Designing a Nanobody Against a DUF3343 Protein

The target is a DUF3343 domain-containing protein from Candidatus Coproplasma.

Target sequence: MTEILAVFRSRTQAIDCKTKLCAHGVPAAVVATPSELKLGCGFSVKFPAGIQKTAKLIIARAGYSAFYGYVSMISGPNGYFIKKR

Starting nanobody, numbered sequentially along the chain: EVQLVESGGGLVQAGGSLRLSCAASGSISSILEMGWYRQAPGKQRVVVASIDGGGRLDYSNSVKGRFTISRDNAKNTVYLQMNSLKPEDTAVYYCWLEDSTYTPYWGQGTQVTVSS

Backbone model:
């Protein structure tokens, strides 16, 4: 199953985002932003791609100032790869 | 179950061209996206090119203008035309497909080696 990362430049906003998503029934976790993105240190919120429409609406309404965008984590034979959305 | 089979890889001199093919078979739901990613030894996987169900194209900056992705919907086949090849393009190239349930599939990979 493909997963989506919401990429943040703020740990506090990532944690708030995860908390808000979980409160609305979206399974979410805070993870370190993958180094493949070359964005330096940061935090991302991971959630299933199948619920992304709901998750994206919640994030859009929250209006996080440190929100950078979304990427997909897609499984491959030797782990995952990242695709910017 | 979906199976992806890549072909067309090989050894080519810098400046040369190769065309990769990837044919999808099996019980295929609606396709959200097909594409190519590559991995060189000791390097991270990087997306090269993709095409979605509506025909929207996406390329990495390192291949724009040199590589062209296209799709034959009747055959569920995607192609990657690689022109002006550089030694930096040397990698294993993998085809992938994401279906409408967000389930990813991938092929076994095909080696592309570009000699200087």
């Amino acid at each position: 199953m493909t997963e989506i990362l919401a990429v943040f430049r703020s740990r506090t906003q990532a944690i708030d985002c995860k908390t808000k998503l979980c409160a609305h029934g979206v399974p979410a976790a805070v993870v370190a932003t993958p180094s493949e993105l070359k964005l330096g240190c940061g935090f991302s919120v991971k959630f299933p791609a199948g619920i992304q429409k709901t998750a994206k609406l919640i994030i859009a309404r929250a209006g996080y100032s440190a929100f950078y965008g979304y990427v997909s984590m897609i499984s491959g034979p030797n782990g995952y790869f990242i695709k910017k959305r | 179950e979906v199976q992806l089979v890549e072909s067309g890889g090989g050894l080519v001199q810098a400046g040369g061209s190769l065309r990769l093919s990837c044919a999808a078979s099996g019980s295929i739901s609606s396709i959200l996206e097909m594409g190519w990613y590559r991995q060189a030894p000791g390097k991270q996987r990087v997306v090269v090119a993709s095409i979605d169900g509506g025909g929207r194209l996406d390329y990495s900056n390192s291949v724009k203008g040199r590589f062209t992705i296209s799709r034959d919907n009747a055959k569920n086949t995607v192609y990657l035309q690689m022109n002006s090849l550089k030694p930096e393009d040397t990698a294993v190239y993998y085809c992938w497909l994401e279906d409408s349930t967000y389930t990813p599939y991938w092929g076994q990979g095909t080696q592309v080696t570009v000699s200087s």

All structures and outcomes here are predicted by a model, and none comes from an experiment.

The first mutant is T103R, in the nanobody's CDR3, where threonine has no stable contact with the target. It ranks about level with the starting design, which remains the parent. Arginine reaches target M1, apparently to little benefit.

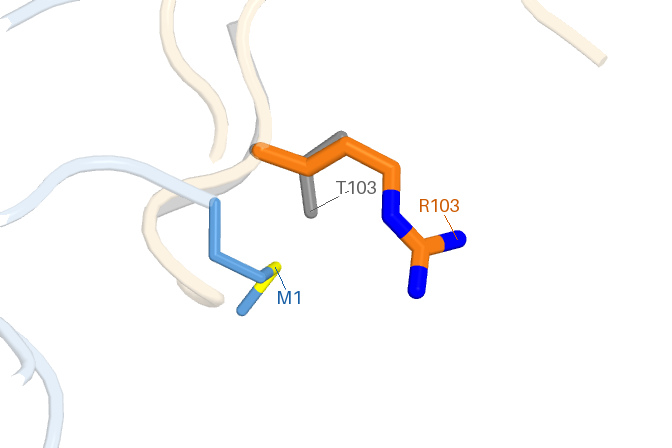
T103R beside target M1, with the old side chain gray, the new one orange and target residues blue. Dashes in these pictures mark polar contacts in a single prediction; the text follows the consensus of the predictions, so the two can differ.

S50Q+E98Q changes a CDR2 serine that grazes target K83 and a CDR3 glutamate that hydrogen-bonds to target T2 and forms a salt bridge with R85. The pair is predicted to impair binding severely and is dropped. No reliable complex emerges. Glutamine can hydrogen-bond but lacks glutamate's charge, a plausible cost, though crowding at position 50 could also contribute.

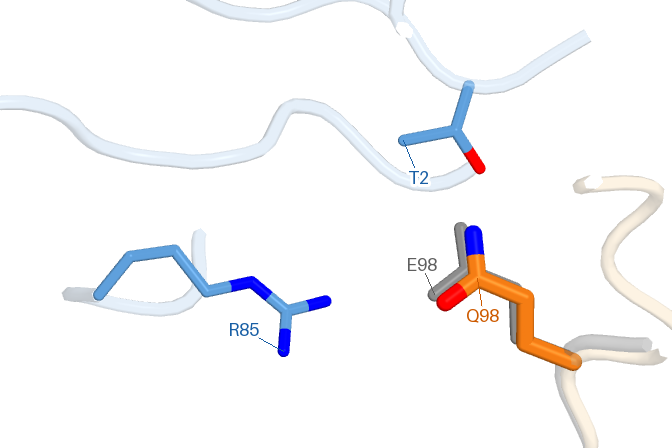
E98Q laid onto the parent's pose, with target T2 and R85.

S50N+D58N alters the same serine and CDR2's D58, which forms a salt bridge with target K83. This mutant ranks far lower and is not kept. The model cannot place it confidently, and the effects of added bulk and lost charge cannot be separated.

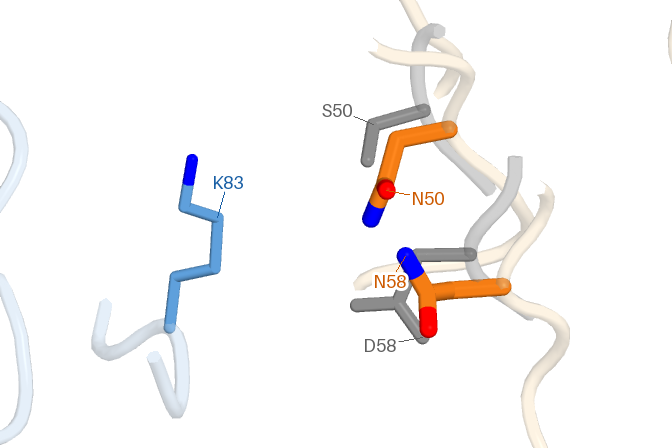
D58N and S50N with target K83.

P104N replaces a CDR3 proline resting against target M1, I74 and S75. The change is computed to be favorable and gives a new parent. Asparagine stays against I74 and hydrogen-bonds to T2, which proline's ring cannot do, and this probably explains the gain. Nearby, nanobody Y102 trades a hydrogen bond to T2 for packing against it, and framework W106 gains contact with target F81.

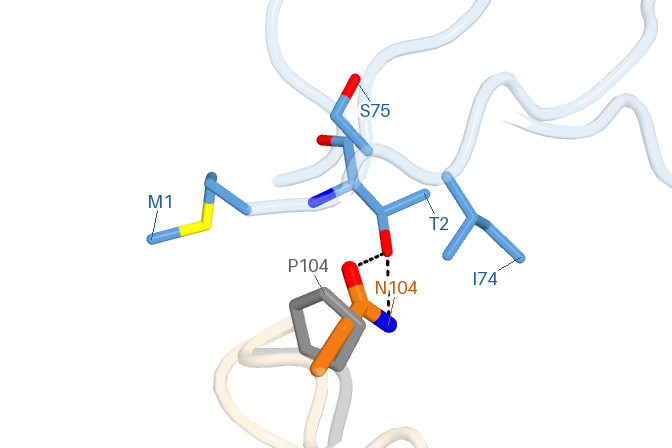
P104N with target M1, T2, I74 and S75.

D58Q+E98W+Y102K changes the acids paired with target K83 and R85, along with a CDR3 tyrosine. That tyrosine bonds backbone to backbone with target T2, lies against T2, A49 and G50, and hydrogen-bonds to Q52. The combination is expected to hurt greatly and is discarded. It has no dependable pose, perhaps because it removes acids and an aromatic ring while adding positive charge near a basic patch.

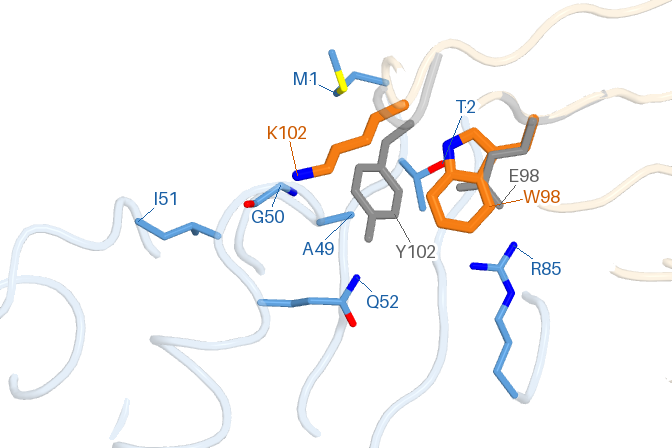
Y102K and E98W overlaid on the parent's pose, with target M1, T2, A49 to Q52 and R85.

E33V+S50K+E98D involves CDR1's E33, which forms salt bridges with target K83 and R85. It also changes S50, now hydrogen-bonded to K83, and E98, the partner of T2 and R85. Binding is predicted to diminish sharply, so the parent stands. No convincing complex forms. Valine removes a charge, lysine could repel K83, and aspartate may be too short, but no single cause is isolated.

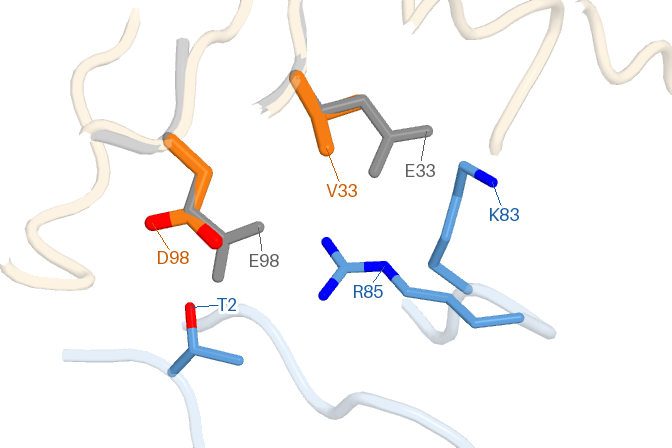
E98D and E33V on the parent's pose, with target T2, K83 and R85.

In S50R+D58E+Y102S, two of the old residues contact target K83, and the tyrosine covers T2, A49, G50 and Q52. The mutant is computed to be strongly unfavorable and is set aside. Its placement is uncertain. Although glutamate preserves the charge at 58, arginine may repel K83, and serine cannot cover the surface that a ring does.

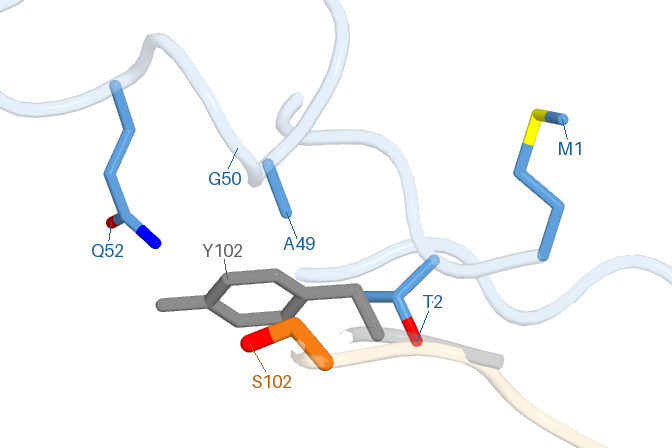
Y102S with target M1, T2, A49, G50 and Q52.

E33D+N104P shortens the acid bridging target K83 and R85 and restores proline where asparagine touches T2 and I74. It ranks far below the parent, which is retained. The model finds no trustworthy pose. Since the starting design docks with proline, the shorter reach of D33 is a suspect, though it is not tested alone.

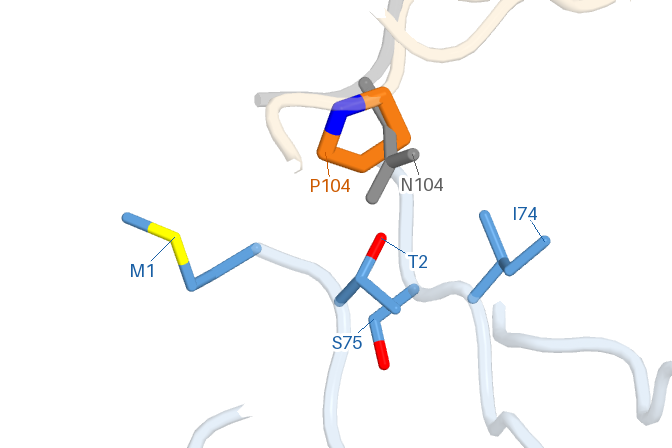
N104P with target M1, T2, I74 and S75.

D58Q+Y102W+T103R replaces an aspartate paired with target K83, the tyrosine spanning T2, A49, G50 and Q52, and a threonine that brushes M1. Together they are predicted to improve binding, and all three carry forward. Q58 hydrogen-bonds to K83, so a charge is not essential here. W102 keeps the backbone bond to T2 and packs against T2, A49 and Q52, while R103 lies against M1. Nanobody N104 and W106 gain hydrogen bonds to target S75, and contacts around target F81 shift. The broader tryptophan ring may contribute, but the credit belongs to the set.

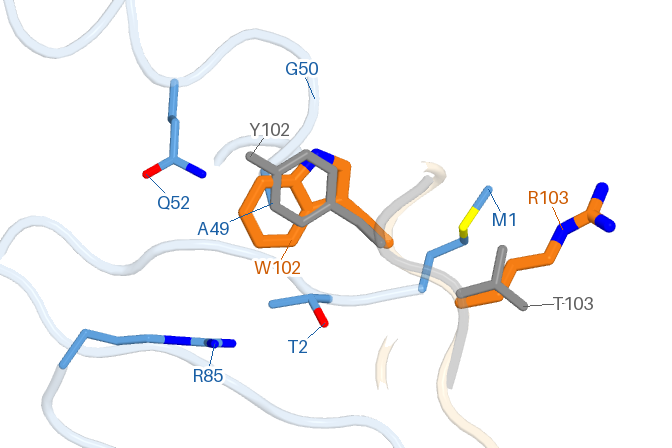
Y102W and T103R with target M1, T2, A49, G50, Q52 and R85.

N104L swaps out the asparagine that hydrogen-bonds to target T2 and S75 and touches I74. This mutation is expected to hurt badly and is rejected. No reliable pose remains. Leucine cannot make those bonds, but proline also lacks them and still allows docking in the starting design, so leucine's shape probably matters as well.

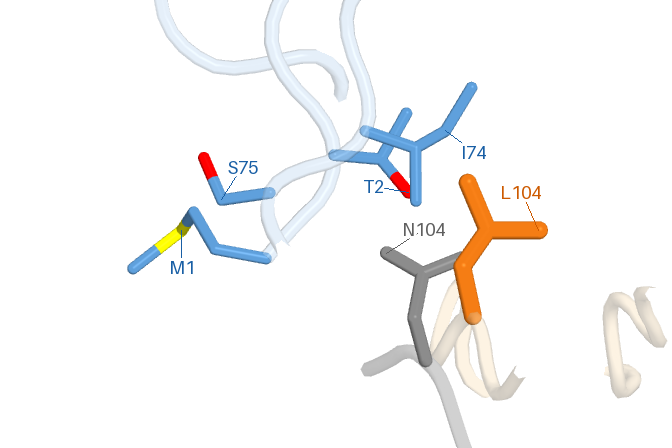
N104L with target M1, T2, I74 and S75.

S29P+L32R changes two CDR1 residues with no lasting target contact. The mutant ranks higher and becomes the parent. P29 remains off the interface, and R32 only skims target R85. In the nanobody framework, Q44 gains contact with target E36, and R45 exchanges contact with F81 for packing and a hydrogen bond at N78. N104 loses its bond to S75. These contacts do not clearly explain the gain, which might come from a change in the shape or stiffness of CDR1.

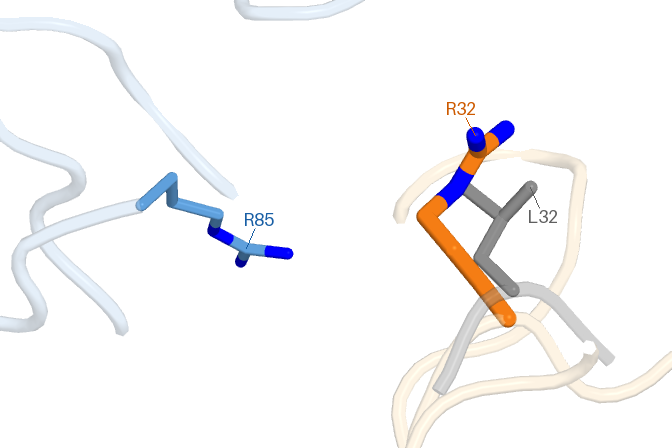
L32R with target R85.

G53S adds a side chain at a CDR2 position that does not engage the target. It is computed to be roughly neutral, and the parent is unchanged. Serine makes no steady contact either, which likely explains the tolerance.

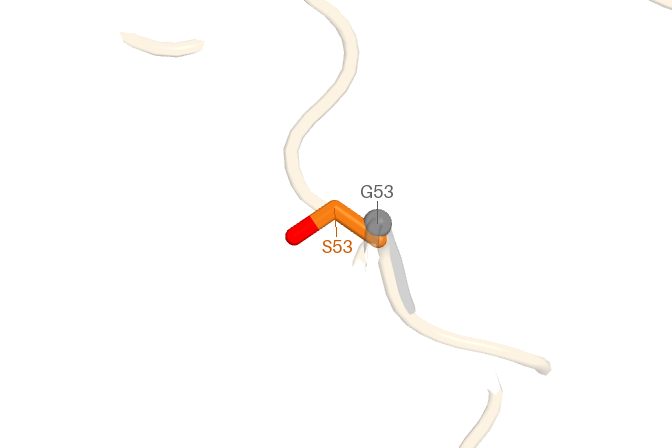
G53S, with no target residue close enough to draw.

D52T replaces a neighboring CDR2 aspartate, also without a target partner. Predicted binding stays about the same, and the mutation is not adopted. Threonine finds no partner, suggesting that this charge matters little to the interface.

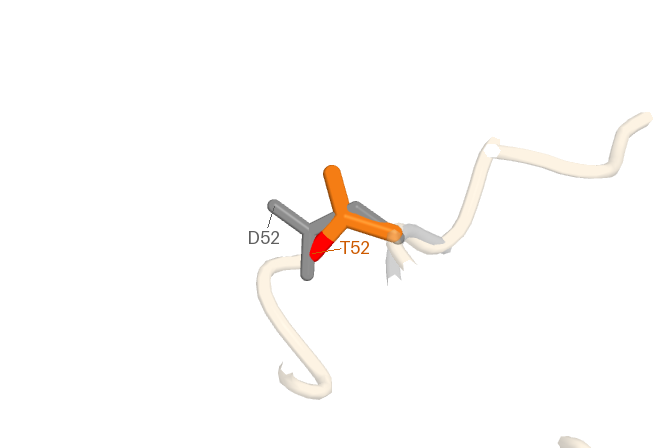
D52T, with no target residue within drawing range.

G53S+L57T combines changes at two CDR2 positions clear of the target. It ranks alongside the parent without replacing it. Neither new residue makes a stable contact, so this part of the loop seems permissive.

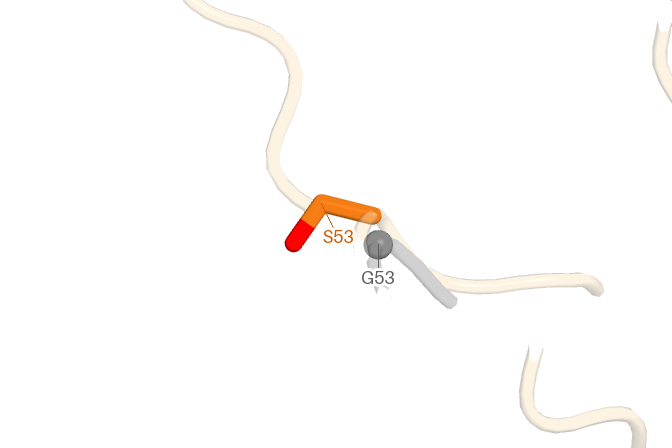
G53S from the double mutant, with no target residue near enough to show.

E98D+T101F+W102P changes CDR3 residues that contact target T2 and R85 (E98), brush M1 (T101), and lie against T2, A49 and Q52 (W102). The set is predicted to impair binding greatly and is dropped. Docking becomes uncertain. Proline has neither a broad ring nor a backbone NH to donate, so it could undo both the packing and the backbone bond to T2, although the other mutations may share the blame.

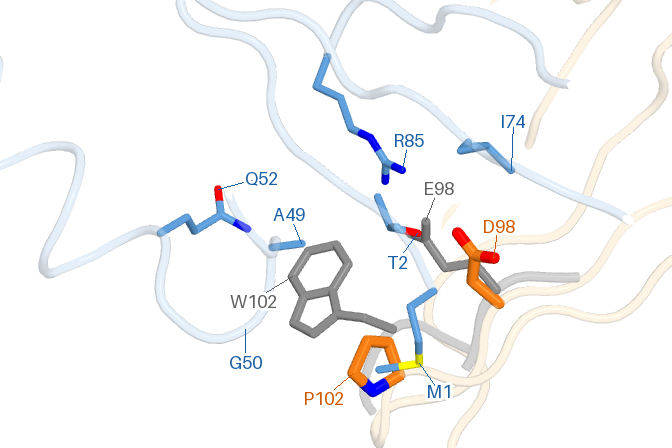
W102P and E98D on the parent's pose, with target M1, T2, A49, G50, Q52, I74 and R85.

E33K+R103S reverses the charge facing target K83 and R85 and shortens the side chain resting on M1. It is computed to be highly unfavorable, and the parent holds. There is no credible pose. Repulsion at position 33 is the likelier cause, since threonine and arginine ranked alike at 103 in the starting design.

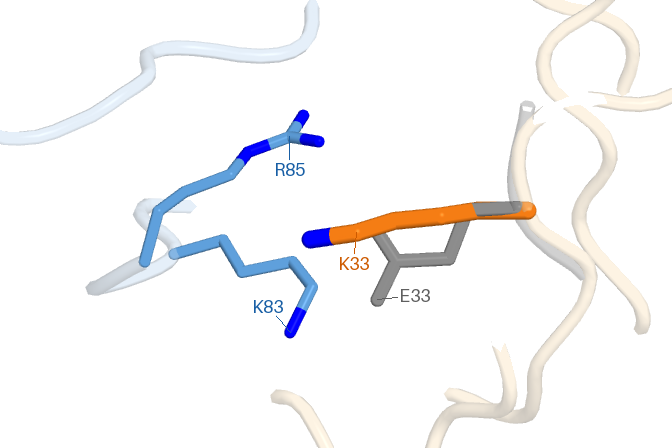
E33K laid onto the parent's pose, with target K83 and R85.

E98Y replaces the glutamate bonded to target T2 and R85. The mutant ranks far lower and is discarded. With the pose lost to a single mutation, position 98 itself is implicated. Tyrosine is bulky and uncharged, and the earlier mutants carrying glutamine, aspartate or tryptophan here are consistent with a need for both glutamate's charge and its length.

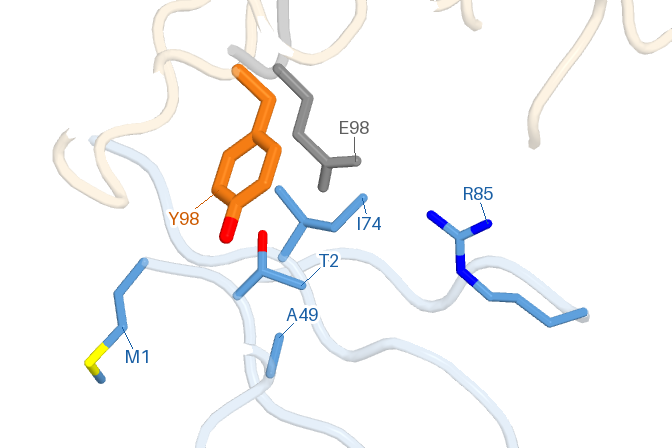
E98Y with target M1, T2, A49, I74 and R85.

W96T+T101V+R103W changes a CDR3 tryptophan nestled against target I74, F81 and K83, plus two residues beside M1. Binding is predicted to diminish markedly, so none is kept. The complex cannot be modelled with confidence. Threonine would probably leave a gap over the target's strands, though the other changes are not ruled out.

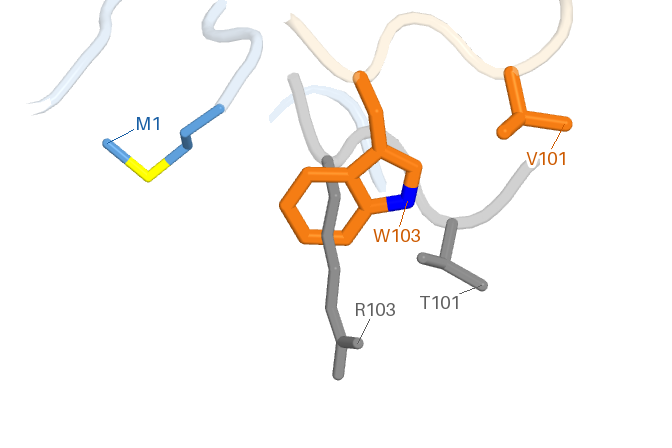
R103W and T101V with target M1.

S50R+E98Q+R103K alters the residues touching target K83, T2 and R85, and M1, respectively. This combination is expected to hurt severely, and the parent remains. Again no pose is dependable, plausibly because adding a base and removing an acid both work against the target's positive patch.

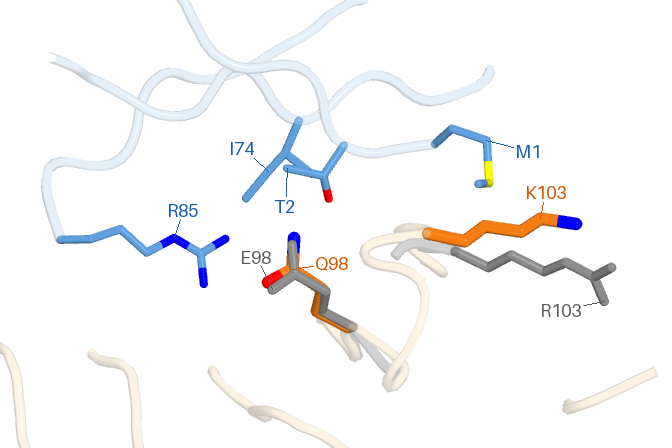
E98Q and R103K overlaid on the parent's pose, with target M1, T2, I74 and R85.

The best design overall carries S29P+L32R+D58Q+Y102W+T103R+P104N. It ranks far higher than the starting nanobody, and its interface is predicted with moderate confidence.

Final sequence: EVQLVESGGGLVQAGGSLRLSCAASGSIPSIREMGWYRQAPGKQRVVVASIDGGGRLQYSNSVKGRFTISRDNAKNTVYLQMNSLKPEDTAVYYCWLEDSTWRNYWGQGTQVTVSS

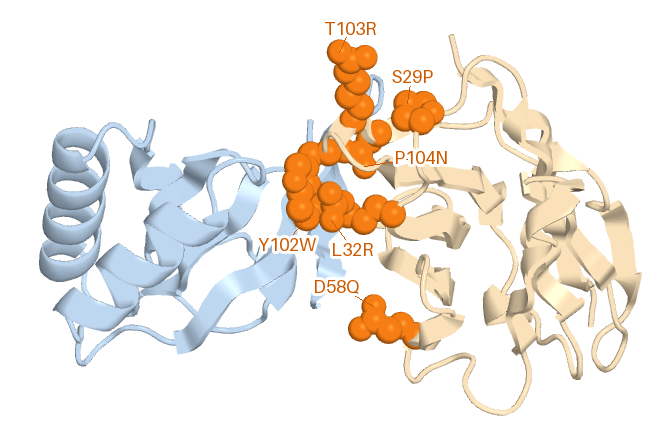
The final complex, with the target pale blue, the nanobody pale orange and the mutated side chains as orange spheres.

The predictions favor a binder that meets target K83 and R85 with glutamates at 33 and 98, supported by a small serine at 50 and a hydrogen-bonding side chain such as glutamine at 58. The evidence is most direct at 98, because the other positions change only in combinations. Around target T2, they favor a large aromatic residue at 102 that preserves the backbone hydrogen bond, and asparagine over proline or leucine at 104.

The target's strand surface at I74 and F81 is covered by nanobody W96 and W106, with Y37 and V47 also against F81, although these framework residues are never varied. Nanobody P29 and R32 are favored as a pair, while positions 52, 53 and 57 tolerate the changes tried. The predictions argue against removing or shortening the key glutamates, putting positive charge at 33 or 50, and giving up the aromatic rings at 96 and 102.